Designing a minibinder against an SRPBCC domain protein

The surface covered by this binder combined an exposed β-strand edge, the largely hydrophobic face of a helix, and nearby loops rich in nonpolar side chains. It belonged to a ligand-binding SRPBCC domain-containing protein from Salipaludibacillus.

Target sequence: MFNLTFYYETIIDESLTEVWRFFQSTENLAQMTRLPKIAVLGDSNVYEGAKVHLRLNFLLLNFYWKGTISETVDGVYFIDEGEKLPWPIRSWQHVHTFKALSHNQTQMIDRISVSSFLPSRIMTIGLTMMFSNREKYLHHYFN

Starting binder: REVRVYVEADDGPDIDFALIPEDPTDEERALGARFKDRFARLLFSGDREGLVEFLDSLSNEELILLFQDLFQ

Co-folded model of the target and the binder:
């Protein structure tokens, strides 16, 4: 069992208000994820106590993800925590943090604390590729 | 824009993200596709231990080629 805390910074040329609004729906988060393909099952709104249910399609196989939005501070951060996670992930905490750098520029920092059966090298490369693709999506979406 | 990654882990990875090619060559794509085939066979068969062993057998550069092909 391996433990990893992973940080990824994304700078978006858009106001904090608009970036925050985008991230208040897990449907938007699903749409920006190229792999696995994500379908939101049930409520897609982000609020403290919200249940997150996802179907993840990876190489034609379906996997299921259940979690909870454990904390939300409006315009600042929200946290999702895994409850029932597919192999190889055993625990997951994702802090989504947002900060205005200027009127038209937002800093996002994603902090992921994950436990898994994958050595940290493998997980780090996988998460980096995932967030790199997410960052490209966000840059195109907001510009 | 450069990738901004920071990691804390007991088995501390040492990864040079400058090695991530934005436009892999045809040879690199072919190698990635071969790794993807093996990855998929292990995943589909449910051989979880074999899948972890396969991934761990790849260098950082080889893992990057695999993931680039997966994300095509």
């Amino acid at each position: 069992m391996f433990n990893l805390t992973f940080y990824y910074e994304t700078i978006i040329d858009e106001s904090l208000t608009e970036v925050w609004r985008f991230f208040q729906s897990t449907e938007n988060l699903a749409q920006m994820t190229r792999l696995p393909k994500i379908a939101v099952l049930g409520d897609s709104n982000v609020y403290e106590g919200a249940k997150v249910h996802l179907r993840l399609n990876f190489l034609l196989l379906n996997f299921y993800w259940k979690g909870t939005i454990s904390e939300t501070v409006d315009g600042v951060y929200f946290i999702d925590e895994g409850e029932k996670l597919p192999w190889p992930i055993r625990s997951w905490q994702h802090v989504h943090t947002f900060k205005a750098l200027s009127h038209n520029q937002t800093q996002m920092i994603d902090r992921i604390s994950v436990s898994s059966f994958l050595p940290s090298r493998i997980m780090t490369i996988g998460l980096t590729m995932m967030f790199s693709n997410r960052e490209k999506y966000l840059h195109h979406y907001f510009n | 824009r450069e990738v901004r990654v920071y990691v804390e882990a007991d088995d501390g990875p040492d990864i040079d993200f400058a090695l991530i090619p934005e436009d892999p060559t045809d040879e690199e794509r072919a190698l990635g596709a071969r790794f993807k085939d093996r990855f998929a066979r292990l995943l589909f068969s449910g051989d979880r231990e074999g899948l972890v062993e396969f991934l761990d057998s790849l260098s950082n550069e080889e893992l990057i080629l695999l993931f680039q092909d997966l994300f095509q």

The 72-residue binder paired its first strand with the target's edge and set its helices and loops against the rest of the site. All structures were computed, and each outcome reflects how a model rated the predicted interface, with nothing measured. Every variant was made from, and compared with, the best design up to that point, called the parent sequence.

1. P21F replaced a proline in the binder's first helix that had no consistent contact with the target. The variant ranked better and became the parent sequence. Phe21 lay against target Ser132, and binder Phe17, Ile64 and Phe67 gained contacts along the same target helix. The ring probably extended the covered surface, and removing proline may also have steadied the binder's helix.

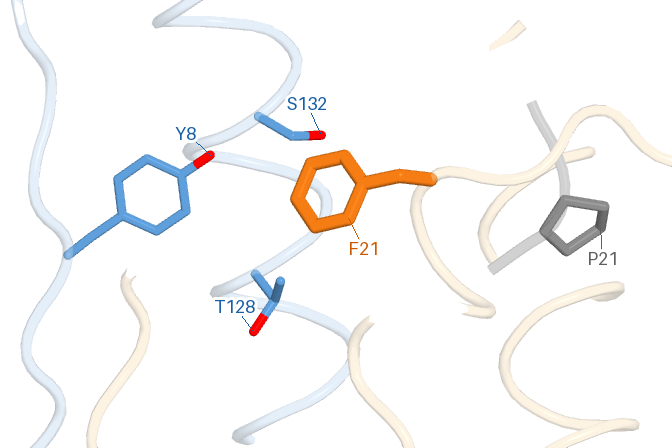
P21F near target Tyr8, Thr128 and Ser132, with the old side chain in gray laid onto the new pose, the new one in orange and target residues in blue. These views use one predicted model apiece and draw its polar contacts as dashes; the text counts only contacts that most of the models share.

2. E8S changed a strand residue whose backbone hydrogen-bonded to target Thr5, while L63F changed a fourth-helix leucine touching target Ile122 and Ile125. Together they ranked worse and were dropped. Both new residues kept those contacts, but binder Ile64 and Phe67 lost theirs with Ile125, and Phe67 also left Ile122. The larger ring may have crowded its neighbours, although neither edit was tested alone.

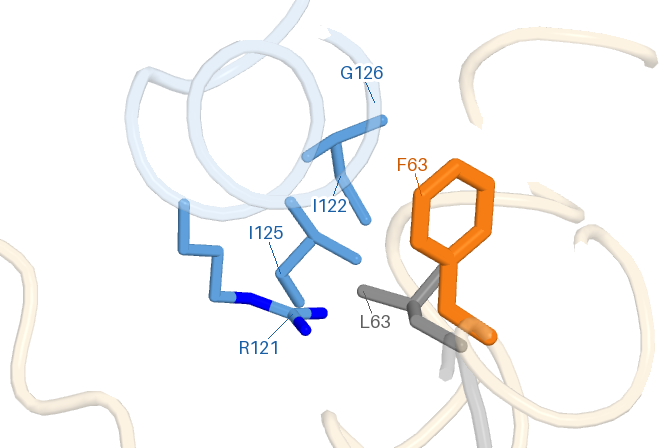
L63F beside target Arg121, Ile122, Ile125 and Gly126.

3. D11R altered a loop aspartate that touched target Phe2 and hydrogen-bonded to Ser120, and Q68T shortened a fourth-helix residue resting on target Met129. This variant ranked worse and was discarded. Binder Arg11 found no lasting partner, and Thr68 only grazed Met129. Aspartate suits the start of a helix, where Ser120 sits, so its loss plausibly mattered, though Q68T may have contributed.

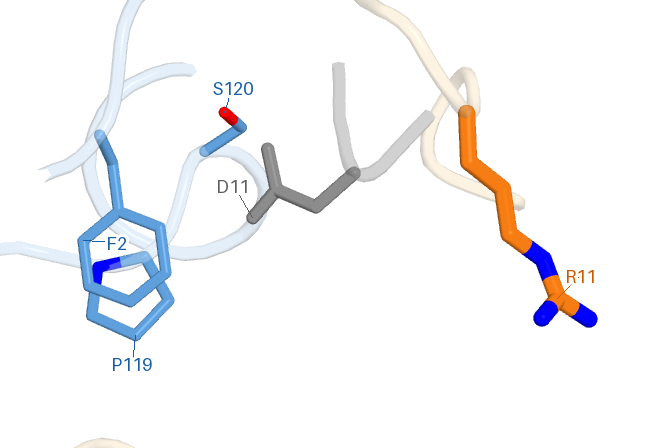
D11R with target Phe2, Pro119 and Ser120.

4. F67A removed a fourth-helix ring that spanned target Ile122, Ile125, Gly126 and Met129. The ranking stayed about the same, and the parent sequence was retained. Alanine made only marginal contact with Ile125 and Met129. The contacts did not explain why losing so much packing cost so little.

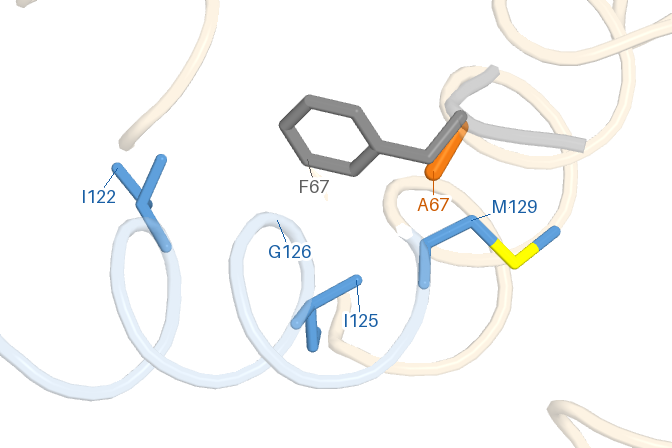
F67A facing target Ile122, Ile125, Gly126 and Met129.

5. I15T changed a loop isoleucine lying on target Arg121, Thr124 and Ile125, and L63Y revisited the leucine against target Ile122 and Ile125. The pair ranked far worse and was rejected. Tyr63 kept its contacts and added a hydrogen bond to the Ile122 backbone, but binder Thr15 lost its hold, and Pro13 and Ile20 also gave up contacts with the target helix. Lost hydrophobic cover, excess bulk at position 63, or both could have been responsible.

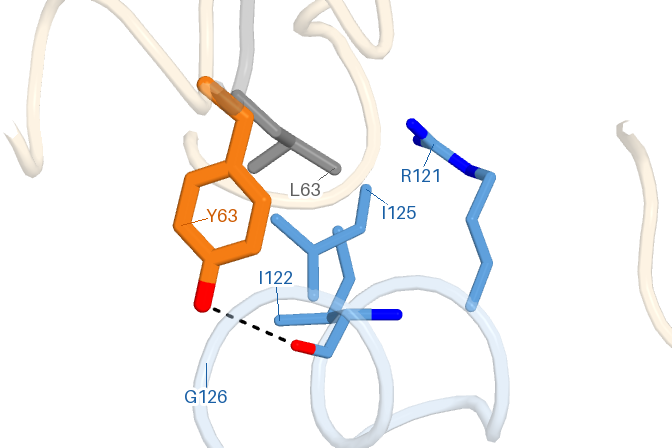
L63Y among target Arg121, Ile122, Ile125 and Gly126.

6. L58M edited a binder loop residue whose backbone hydrogen-bonded to target Arg121. It ranked level with the parent sequence and was not kept. Methionine made the same bond, as expected for an interaction that does not involve the binder's side chain.

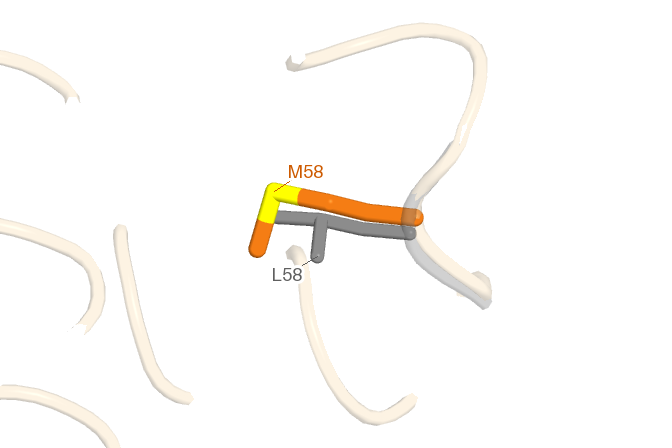
L58M, with no target residue near enough to be drawn.

7. R4D reversed the charge of a strand arginine that made both backbone pairing and a salt bridge with target Glu9, and L58F put a ring at the loop position bonded to target Arg121. The result ranked worse, so neither was adopted. The backbone bonds survived at both sites, but binder Asp4 now sat close to the negative Glu9. Repulsion was the likeliest cause, though an effect of Phe58 could not be excluded.

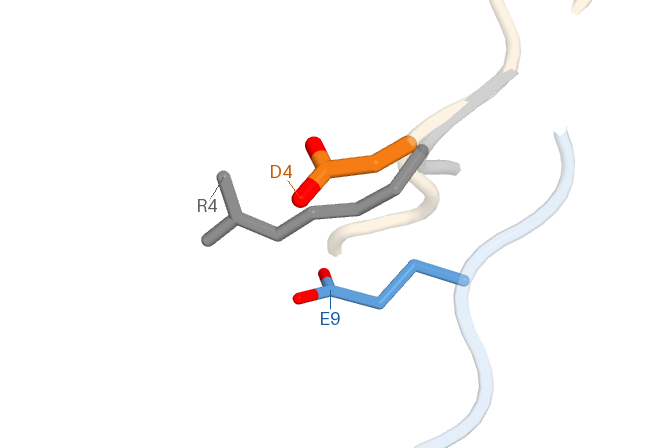
R4D opposite target Glu9.

8. E8D shortened the strand residue paired with target Thr5, and D56P replaced a third-helix aspartate that held target Arg121 by a salt bridge and a backbone bond. The ranking hardly moved, and the edits were left behind. Both positions kept their backbone bonds, and binder Pro56 settled against target Pro119 and Ile122. This new packing may have offset the lost salt bridge.

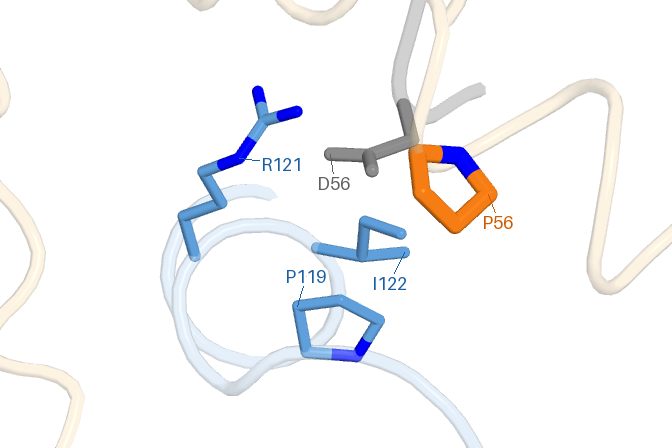
D56P next to target Pro119, Arg121 and Ile122.

9. Y6F took the hydroxyl off a binder strand residue that paired with target Tyr7 and leaned on it. The variant ranked about the same and was set aside. Phenylalanine preserved both interactions, suggesting that the hydroxyl added little.

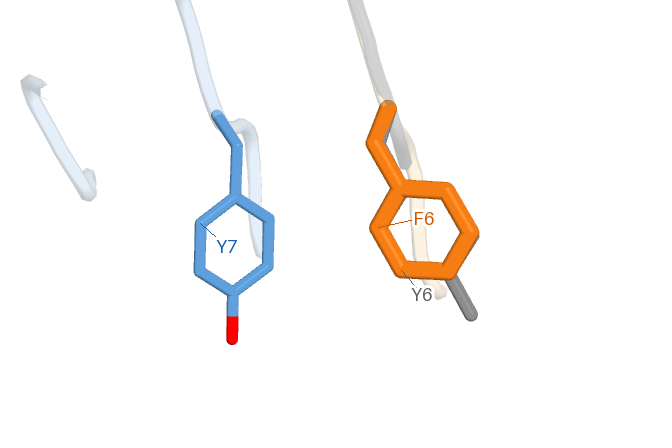
Y6F alongside target Tyr7.

10. L55E put an acid in place of a third-helix leucine touching target Ile122. It ranked far worse and went no further. Binder Glu55 hydrogen-bonded to the backbone of target Arg121 and Ile122, but the pose shifted, breaking the backbone pairing of binder Arg4 with target Glu9 and the contacts of binder Ala9 and Pro13. Accommodating a charge in this nonpolar spot probably cost more than the new bonds returned.

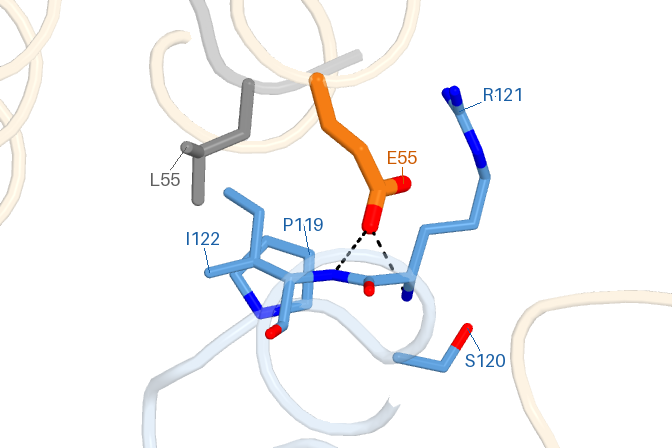
L55E near target Pro119, Ser120, Arg121 and Ile122, with the old binder laid onto the new pose.

11. L43V trimmed a second-helix leucine that reached target Phe58, Leu59 and Leu61. With its ranking essentially unchanged, the variant did not replace the parent sequence. Valine reached only Leu59, and binder Leu70 lost touch with Phe58 and Leu59. The model apparently tolerated looser packing on this patch.

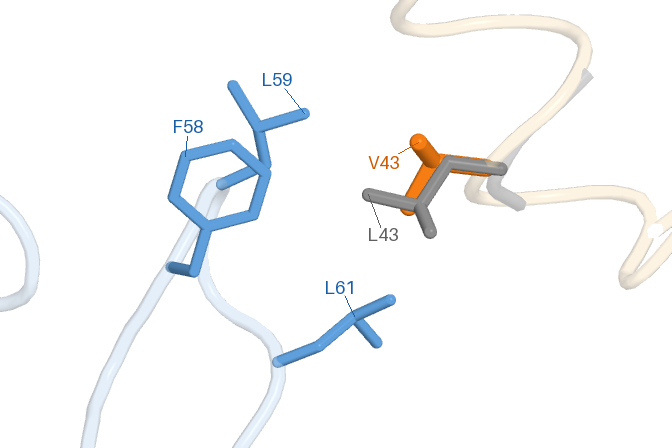
L43V by target Phe58, Leu59 and Leu61.

12. G12P changed a loop glycine with no regular target contact, and F39V shrank a second-helix residue lying on target Phe58 and Leu59. This combination ranked better, and both edits entered the parent sequence. Pro12 still had no steady partner and Val39 just brushed Leu59, but binder Asp10 gained hydrogen bonds to target Asn3, and binder Pro13 met target Thr124. Proline may have stiffened the loop in a useful shape. However, the Asn3 bonds had also appeared in variants 2 and 5, and neither edit could be credited separately.

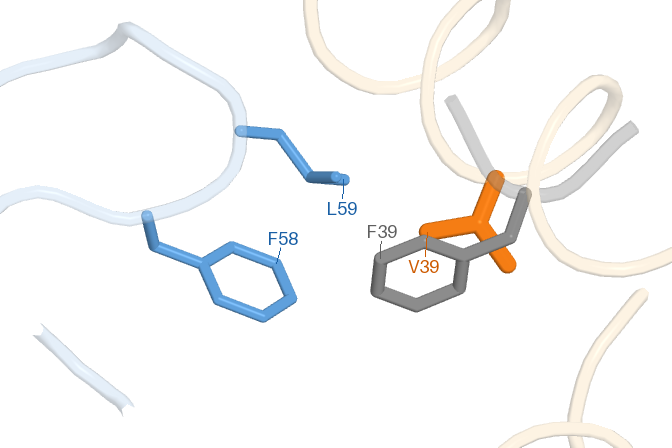
F39V beside target Phe58 and Leu59.

13. Y6R replaced the strand tyrosine paired with target Tyr7, and F44H replaced a second-helix ring touching target Leu59 and Leu61. They ranked on a par with the parent sequence and were not carried forward. Binder Arg6 kept the pairing and packing, while His44 stayed on Leu61 and hydrogen-bonded to the Leu59 backbone. Each seemed an adequate substitute.

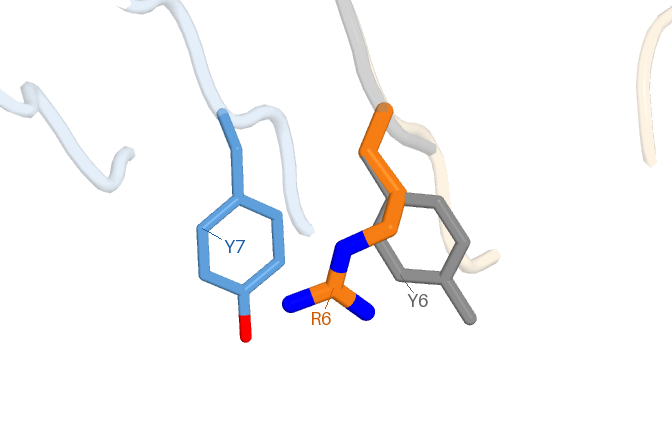
Y6R alongside target Tyr7.

14. V5L enlarged a binder strand residue in contact with target Phe6 and Tyr8. No real change in ranking followed, and valine stayed. Leucine kept Tyr8 and reached target Thr128, while binder Val7 took over the Phe6 contact. Packing appeared to be redistributed without a net gain.

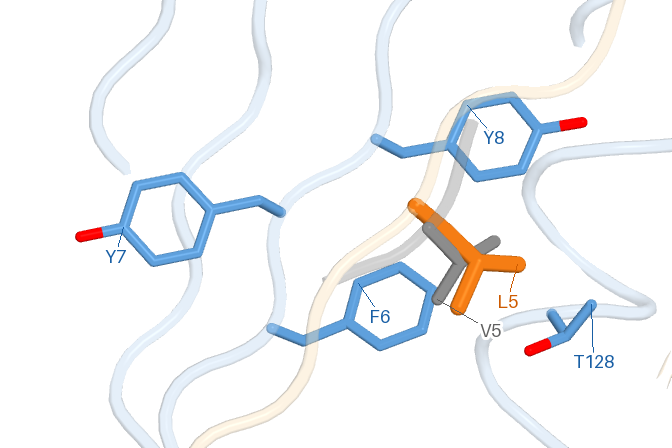
V5L among target Phe6, Tyr7, Tyr8 and Thr128.

15. E8S returned at the strand position paired with target Thr5, now with R48K, which changed a third-helix arginine resting on target Trp87. The variant ranked much like the parent sequence and was passed over. Both contacts persisted, lysine presumably offering a similar aliphatic stem. The tolerance of serine here pointed toward L63F as the liability in variant 2.

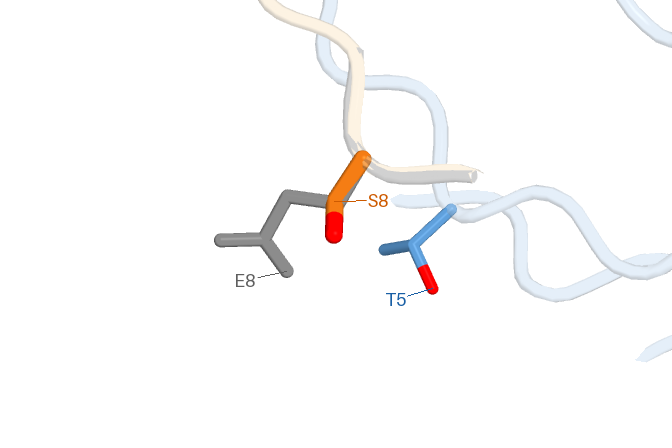
E8S opposite target Thr5.

16. R4N removed the charge from the binder arginine that formed a salt bridge with target Glu9. The ranking held steady, and the edit was not taken up. Asparagine kept only the backbone pairing, which suggested that the salt bridge was dispensable.

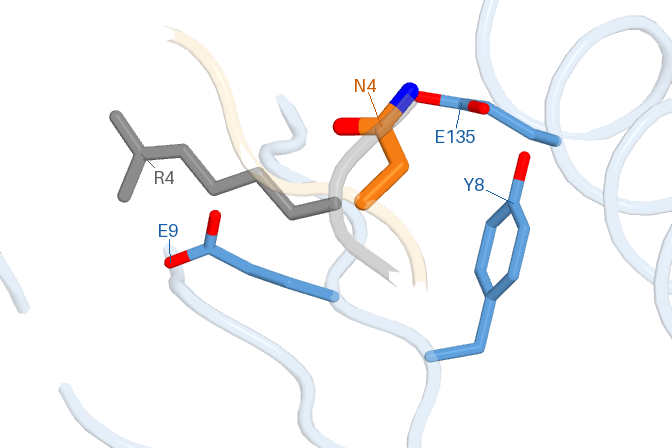
R4N with target Tyr8, Glu9 and Glu135.

17. R4K offered a different positive side chain at the same position facing target Glu9. It too ranked about the same, leaving the parent sequence in place. Lysine retained the backbone pairing, touched target Tyr8 and formed its salt bridge with target Glu135, apparently an even exchange.

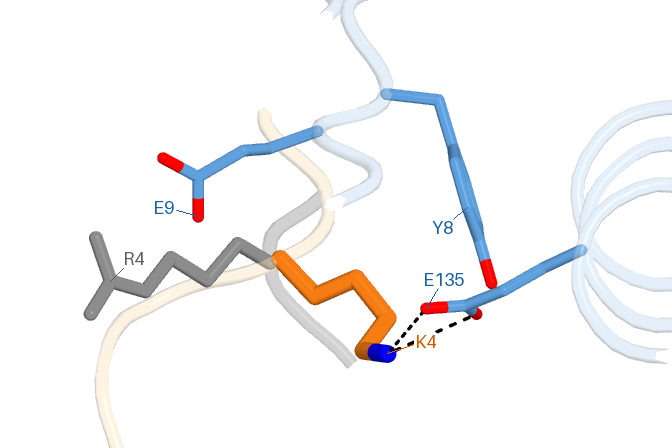
R4K with target Tyr8, Glu9 and Glu135.

18. R4Y swapped that arginine, the partner of target Glu9, for an aromatic residue. The variant ranked neither better nor worse, and arginine remained. Tyrosine preserved the backbone pairing and lay against Glu9. Position 4 thus seemed to accept positive and neutral residues alike, with only the acid appearing in a variant that ranked worse.

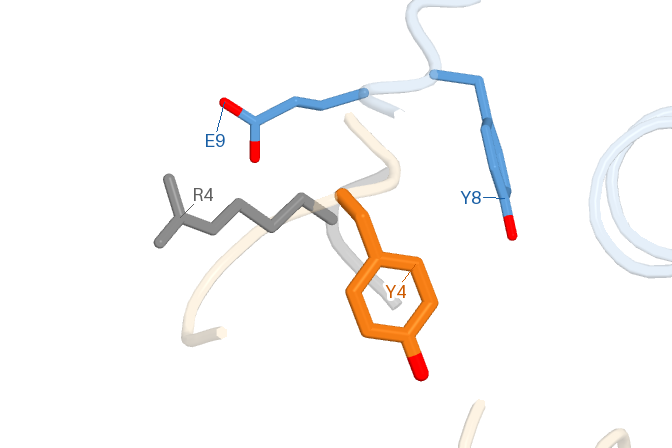
R4Y near target Tyr8 and Glu9.

The best design was variant 12, which carried G12P, P21F and F39V. It ranked better than the start and had a confidently predicted interface.

Final binder: REVRVYVEADDPPDIDFALIFEDPTDEERALGARFKDRVARLLFSGDREGLVEFLDSLSNEELILLFQDLFQ

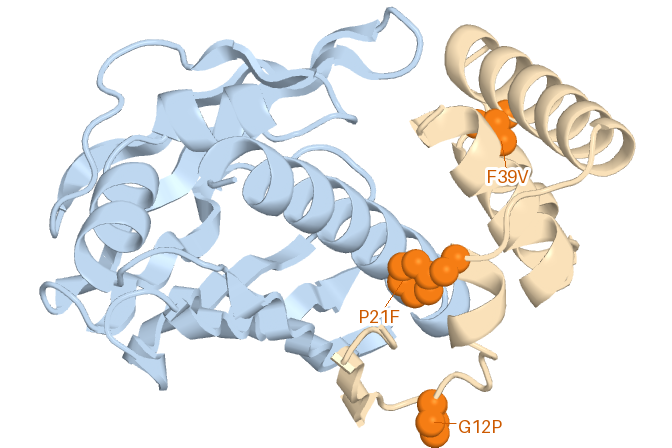
The final complex, with the target in pale blue, the binder in pale orange and side chains that differ from the start as orange spheres.

Overall, the predictions favored a binder that paired its backbone with the target's edge from Asn3 to Glu9 and covered the target helix with nonpolar side chains. On the binder, the clearest preferences were phenylalanine over proline at position 21, near target Ser132, and leucine over glutamate at 55, against target Ile122. Evidence from paired edits also favored binder Asp11 at target Ser120, Ile15 and Leu63 around target Ile125, and Pro12 together with Val39. Binder positions 6, 8, 43 and 67 tolerated the substitutions tried. The predictions argued most clearly against an acid at binder position 55, and more tentatively against an acid at 4, an aromatic ring at 63, arginine at 11 and a small polar residue at 15.